# Side-chain changes in a helical minibinder against an Obtectomera acylphosphatase

The surface that the binder covers on this acylphosphatase from Obtectomera consists of one face of a helix and two neighbouring loops. It presents exposed phenylalanines and a proline, bordered by charged side chains, most of them basic. The binder, 86 residues long, lies across this patch with its first and second helices. All structures and outcomes here are computed by a structure prediction model, and real binding may differ.

Target sequence: MMAVNKVNSVTADFEVFGKVQGVFFRKFTQKKALELGLKGWVMNTAQGTVIGQLQGPSTAVDDMKLWLQKVGSPKSKIEKAAFRNEGNIKCCAFRTFEIRK

Starting binder: MTPEERALLRLIRFVAEFVREERRRLRRGKVVDREYVREMRQLLEYFEGVAERRLPRIVKREALELRDLLREVFPEVLEEARRHHQ

Here is the predicted structure of the unmutated complex.
Amino acid sequence: MMAVNKVNSVTADFEVFGKVQGVFFRKFTQKKALELGLKGWVMNTAQGTVIGQLQGPSTAVDDMKLWLQKVGSPKSKIEKAAFRNEGNIKCCAFRTFEIRK
Amino acid sequence: MTPEERALLRLIRFVAEFVREERRRLRRGKVVDREYVREMRQLLEYFEGVAERRLPRIVKREALELRDLLREVFPEVLEEARRHHQ
Repeated sequence: MMAVNKVNSVTADFEVFGKVQGVFFRKFTQKKALELGLKGWVMNTAQGTVIGQLQGPSTAVDDMKLWLQKVGSPKSKIEKAAFRNEGNIKCCAFRTFEIRK
Repeated sequence: MTPEERALLRLIRFVAEFVREERRRLRRGKVVDREYVREMRQLLEYFEGVAERRLPRIVKREALELRDLLREVFPEVLEEARRHHQ
């Protein structure tokens, strides 16, 4: 009997609205994601929001979603976080969690 | 300690680790722009305010340590910004 390692990883795209640019939001997002063992990326948009992708264990993604909704960086004021394109994945597409231009 | 005070302590520790990591990056030649300077100034000002609050002994001690760390790091941010501006 050969054991099959099932990867219990999920992906989610996010967009965070509010006072979230110019307040270290991307840096703190990266730090929190790395703390949780997540892969992906984050960037500012021209519209004043912060977007990115989260990939990793479902429990870590859930914790990160709550952080993006309720916590953020010290000076941020989060109005909402939206999540899209959620699903199960077999392999993470990213090697780390990066801040993109 | 209240849940709010415990959450503040977690935030202080999280930010302290972040600032120590940023200090290491600055000393390795991190490029510093005006947005970074403004963000670090805001962080310093925020935690100077936190350090003035009435807080449980453990939280107060760590808030003061973070404030002092930020006071040491911010001049380093300014110096790196000047080097890149020339």

Each round makes one change to the incumbent, the best design up to that point, and is judged against it.

## Round 1: F18M

Binder F18, in the first helix, rests against target F24, K27, F28 and K31. With methionine in its place, the design is predicted to bind far worse. The model finds no reliable placement for the variant, perhaps because a flexible chain cannot supply the broad, flat surface of the ring.

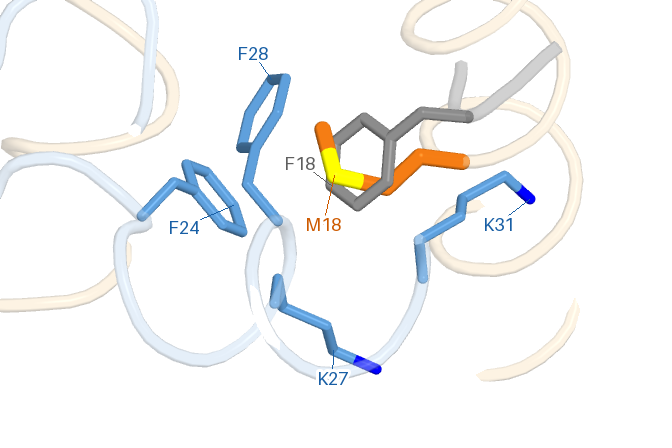
F18M beside target F24, K27, F28 and K31, with the old side chain in gray, the new one in orange and target residues in blue. These views use one predicted model apiece and draw its polar contacts as dashes; the text goes by what most predictions agree on, which may be fewer bonds.

## Round 2: F18G

Glycine removes the same binder side chain altogether from its seat among target F24, K27, F28 and K31. The calculation strongly disfavors the change and yields no dependable complex. Glycine would both vacate the aromatic contact and make the helix more flexible, and either could contribute.

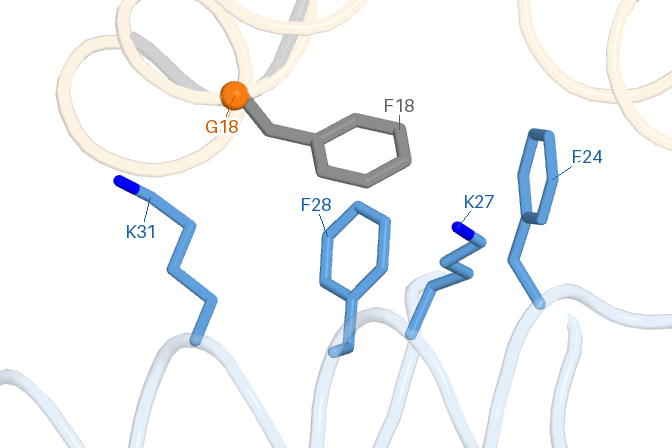
F18G, superimposed on the earlier design's pose, with target F24, K27, F28 and K31.

## Round 3: Q42T

In the binder's second helix, Q42 lies against target K75 and is changed to threonine. The variant comes out far behind in the prediction. Its position on the target is too uncertain for contacts to be read, but threonine branches next to the backbone and may strain the helix or crowd the facing target loops.

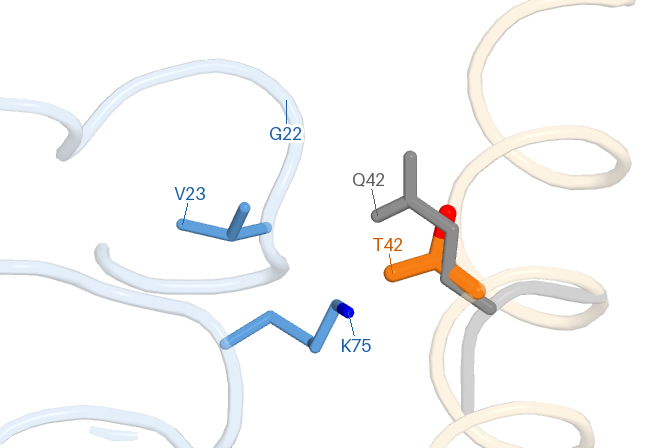
Q42T with target G22, V23 and K75.

## Round 4: M40A

Binder M40, also in the second helix, touches target F24. Shortening it to alanine is expected to give a much weaker binder. No well-defined binding mode emerges, which suggests that the target ring needs a nonpolar partner with more reach than a methyl group.

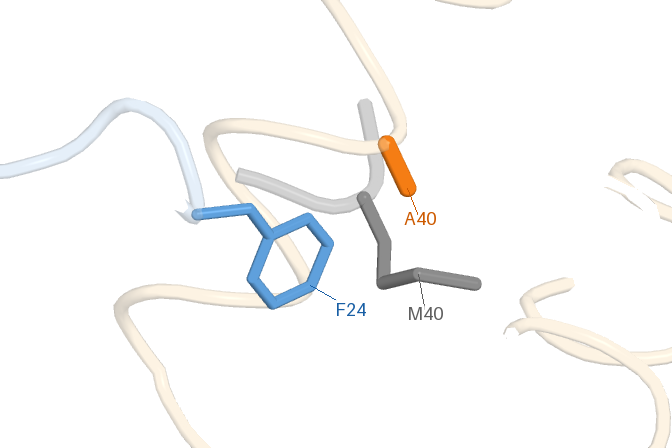
M40A, placed in the earlier design's pose, next to target F24.

## Round 5: L43Y

Tyrosine replaces binder L43, which projects from the second helix between target F24, F28 and P74. Predicted binding is far worse, and the model cannot seat the binder with confidence. A larger ring tipped with a hydroxyl group probably fits poorly in this nonpolar space.

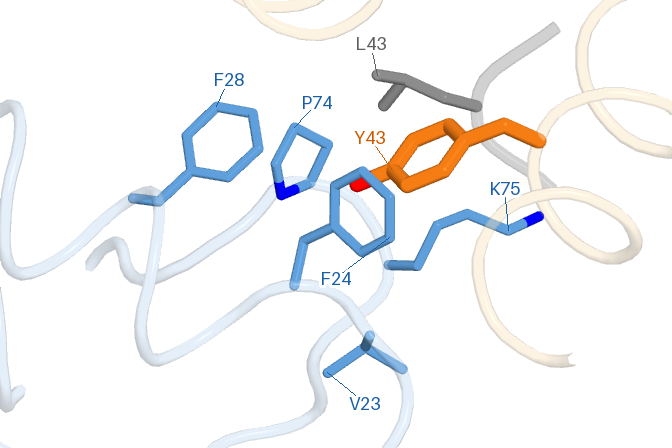
L43Y among target V23, F24, F28, P74 and K75.

## Round 6: Y46I

One turn further along, binder Y46 covers target P74 and K75 and is changed to isoleucine. The two designs are about level in the prediction, so the incumbent stays. I46 meets the same target residues. Elsewhere, binder Q42 gains a hydrogen bond to the backbone of target G22, while binder F47 loses touch with target P74. An aliphatic side chain apparently serves about as well as a ring here.

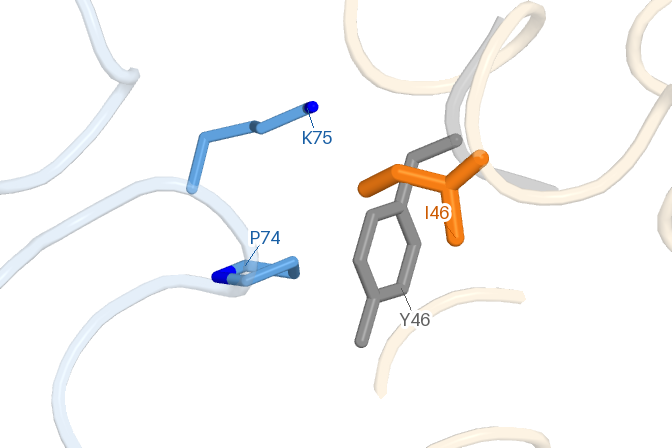
Y46I against target P74 and K75.

## Round 7: E17I

Binder E17, in the first helix, lies along target K31 and forms a salt bridge with it. Isoleucine at this position is heavily disfavored by the calculation. The arrangement of the complex is left uncertain, and a likely cause is that the target lysine loses a charge partner for which a hydrocarbon cannot substitute.

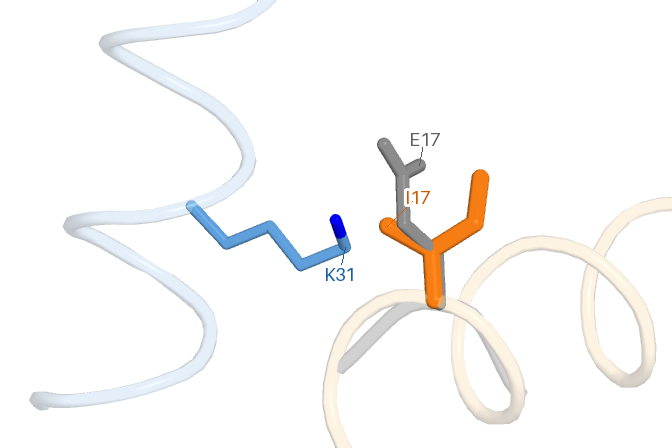
E17I, overlaid on the earlier design's pose, with target K31.

## Round 8: F14R

Arginine takes the place of binder F14, a first-helix residue spread across target F28, K31, K32 and E35. The result is expected to be a far weaker binder, and it has no trustworthy placement. Although arginine could pair with target E35, it sacrifices aromatic packing and brings positive charge close to the target lysines, costs that plausibly dominate.

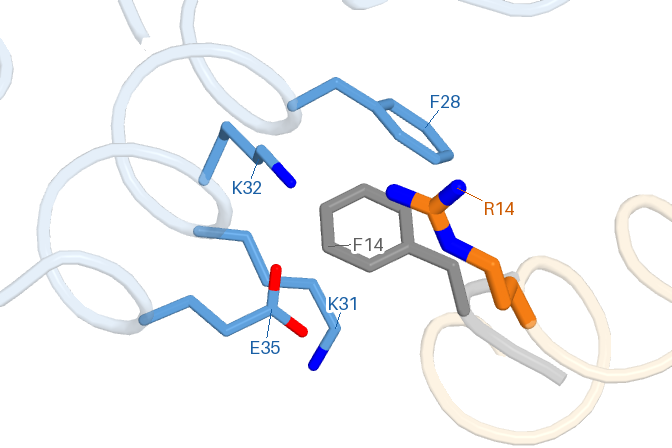
F14R facing target F28, K31, K32 and E35.

## Round 9: F18S

Binder F18, in contact with target F24, K27, F28 and K31, now becomes serine. This design falls far behind in the prediction, with no settled orientation on the target. A small polar group presumably cannot cover the target's rings or the hydrocarbon stems of its lysines.

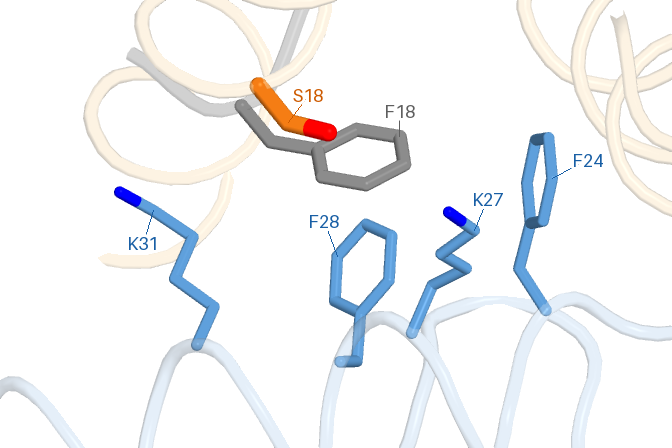
F18S, set onto the earlier design's pose, with target F24, K27, F28 and K31.

## Round 10: Q42G

Binder Q42, which leans on target K75, is reduced to glycine. The variant is predicted to bind better and becomes the incumbent. G42 only grazes the lysine, so added contact does not explain the gain. Taken with the threonine result, this suggests that bulk near the backbone hinders the second helix as it approaches the target loops.

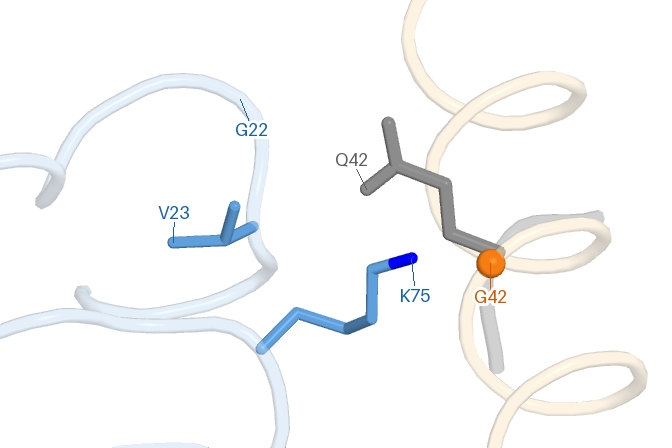
Q42G near target G22, V23 and K75.

## Round 11: Y36V

In the design carrying Q42G, valine replaces binder Y36, a second-helix neighbour of target F24. The change is sharply disfavored by the calculation, which gives no convincing bound arrangement. Valine is probably too short to help enclose the target ring as tyrosine does.

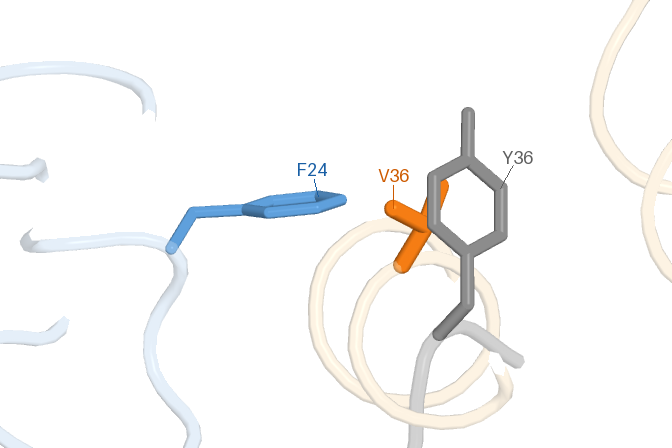
Y36V, superimposed on the earlier design's pose, beside target F24.

## Round 12: M40V

Binder M40, another partner of target F24, is changed to valine. The design is predicted to bind much worse. V40 still reaches that ring, but the first helix suffers: binder F14 no longer lies against target K32, nor binder E17 and F18 against target K31. Since alanine also fares badly, methionine's length may help to set how both helices sit on the target.

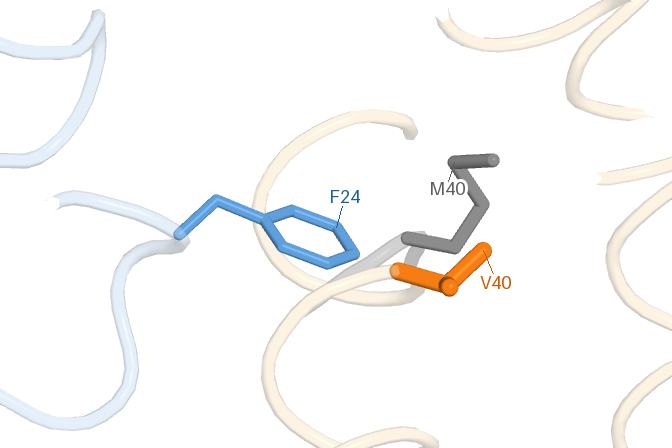
M40V with target F24.

## Round 13: L11M

Binder L11, in the first helix, makes only marginal contact with target P74. Changed to methionine, it gives a design that comes out ahead in the prediction, and L11M/Q42G is carried forward. M11 now rests on the proline, as does binder V15, although binder E39 gives up its packing against target V23. The longer, unbranched chain seems to bridge a gap that leucine leaves open.

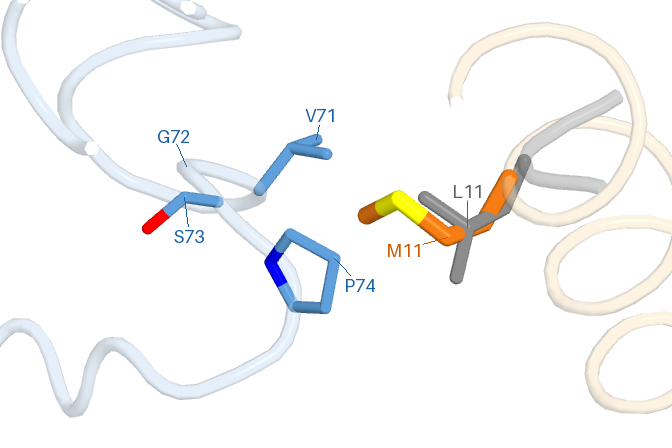
L11M alongside target V71, G72, S73 and P74.

## Round 14: R24A

Alanine replaces binder R24, a first-helix residue with no consistent target contact. Predicted binding is essentially unchanged, and the incumbent is retained. A24 likewise stays clear of the target, as expected of a position that contributes little to the interface.

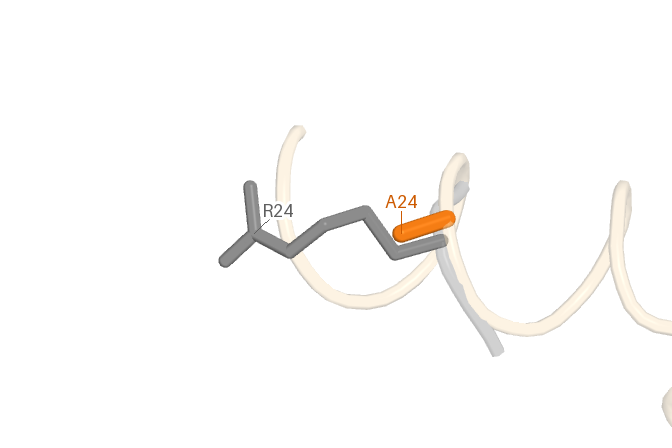
R24A, with no target residue near enough to be drawn.

## Round 15: E35R

Binder E35, in the second helix, forms a salt bridge with target R26, and arginine reverses its charge. The variant is expected to be a much weaker binder. R35 sits near the target arginine, and binder E39 loses its hydrogen bond to the backbone of target F24. Repulsion in place of attraction probably disturbs this end of the helix.

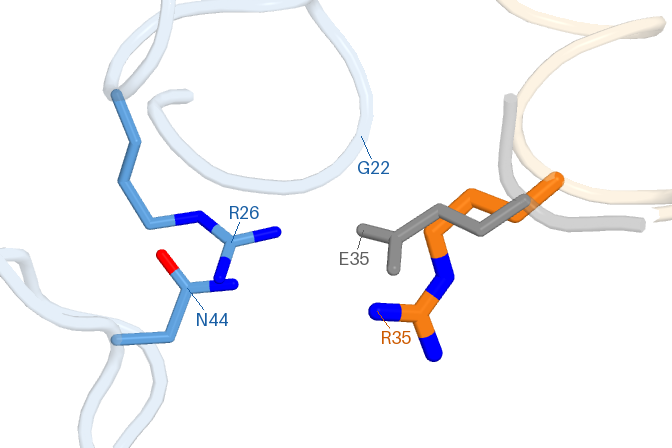
E35R with target G22, R26 and N44.

## Round 16: F18M

Methionine again replaces binder F18 against target F24, K27, F28 and K31, this time in the L11M/Q42G background. The design trails far behind in the prediction. M18 keeps target F24, K27 and F28 but misses K31, and binder V15 parts from target P74.

The surrounding charges also rearrange. Target K27 gains a salt bridge with binder E22 and has binder R25 nearby instead of binder K30, while binder E17 is no longer close to target E35. These shifts evidently do not compensate, which supports the inference that the ring's breadth is needed to span this site.

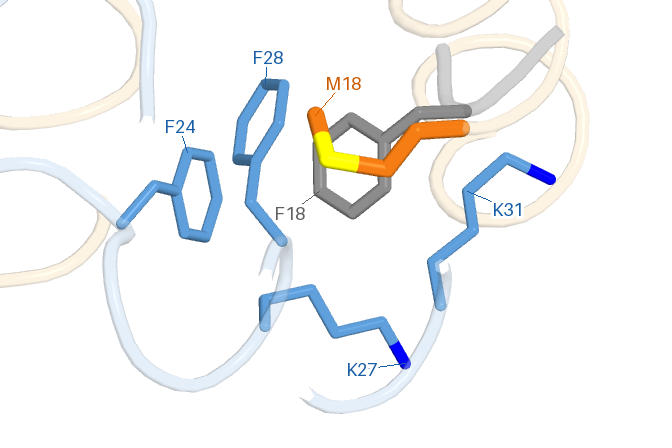
F18M amid target F24, K27, F28 and K31.

## Round 17: V15S

Binder V15, in the first helix, touches target F28 and P74 in the incumbent and is changed to serine. The calculation favors the change, and it is kept. S15 retains the contact with target F28 but not the one with P74, so the contacts do not account for the improvement. A smaller, unbranched residue may leave its large neighbours more room to settle.

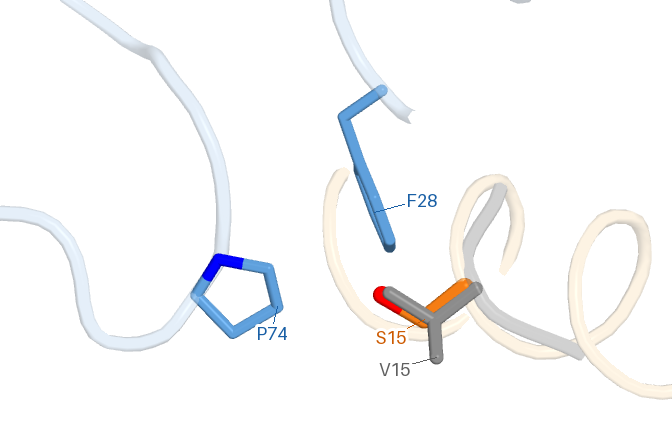
V15S next to target F28 and P74.

## The resulting design and its interface

The best design overall is L11M/V15S/Q42G. It is predicted to bind far better than the starting binder, and its interface is modelled with confidence.

Final binder: MTPEERALLRMIRFSAEFVREERRRLRRGKVVDREYVREMRGLLEYFEGVAERRLPRIVKREALELRDLLREVFPEVLEEARRHHQ

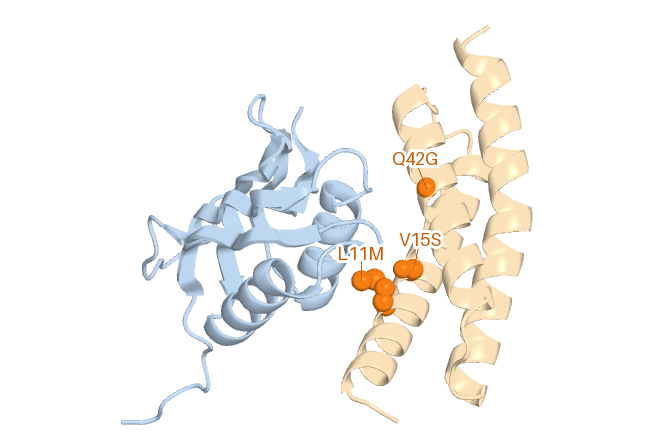
The whole final complex, with the target in pale blue, the binder in pale orange and the side chains that differ from the start as orange spheres.

The predictions favor a binder that covers target F24 and F28 with large, well-fitted side chains. On the binder, this means aromatic rings at positions 14, 18 and 36, a long nonpolar methionine at 40, and leucine rather than the bulkier tyrosine at 43. Target P74 is served by binder M11 and F47, together with either tyrosine or isoleucine at 46. Small residues are preferred at binder positions 15 and 42, where serine and glycine come out ahead despite making less contact.

Around this core, the modelled interface uses acidic side chains: binder E17 and E21 pair with target K31, binder E35 pairs with target R26, and binder E39 hydrogen-bonds to the backbone of target V23 and F24. Of these, only E17 and E35 are tested by a change. The predictions argue against shrinking the binder's core side chains, placing a branched threonine at 42, removing the acid at 17, or introducing positive charge at 14 or 35, opposite the target's basic rim.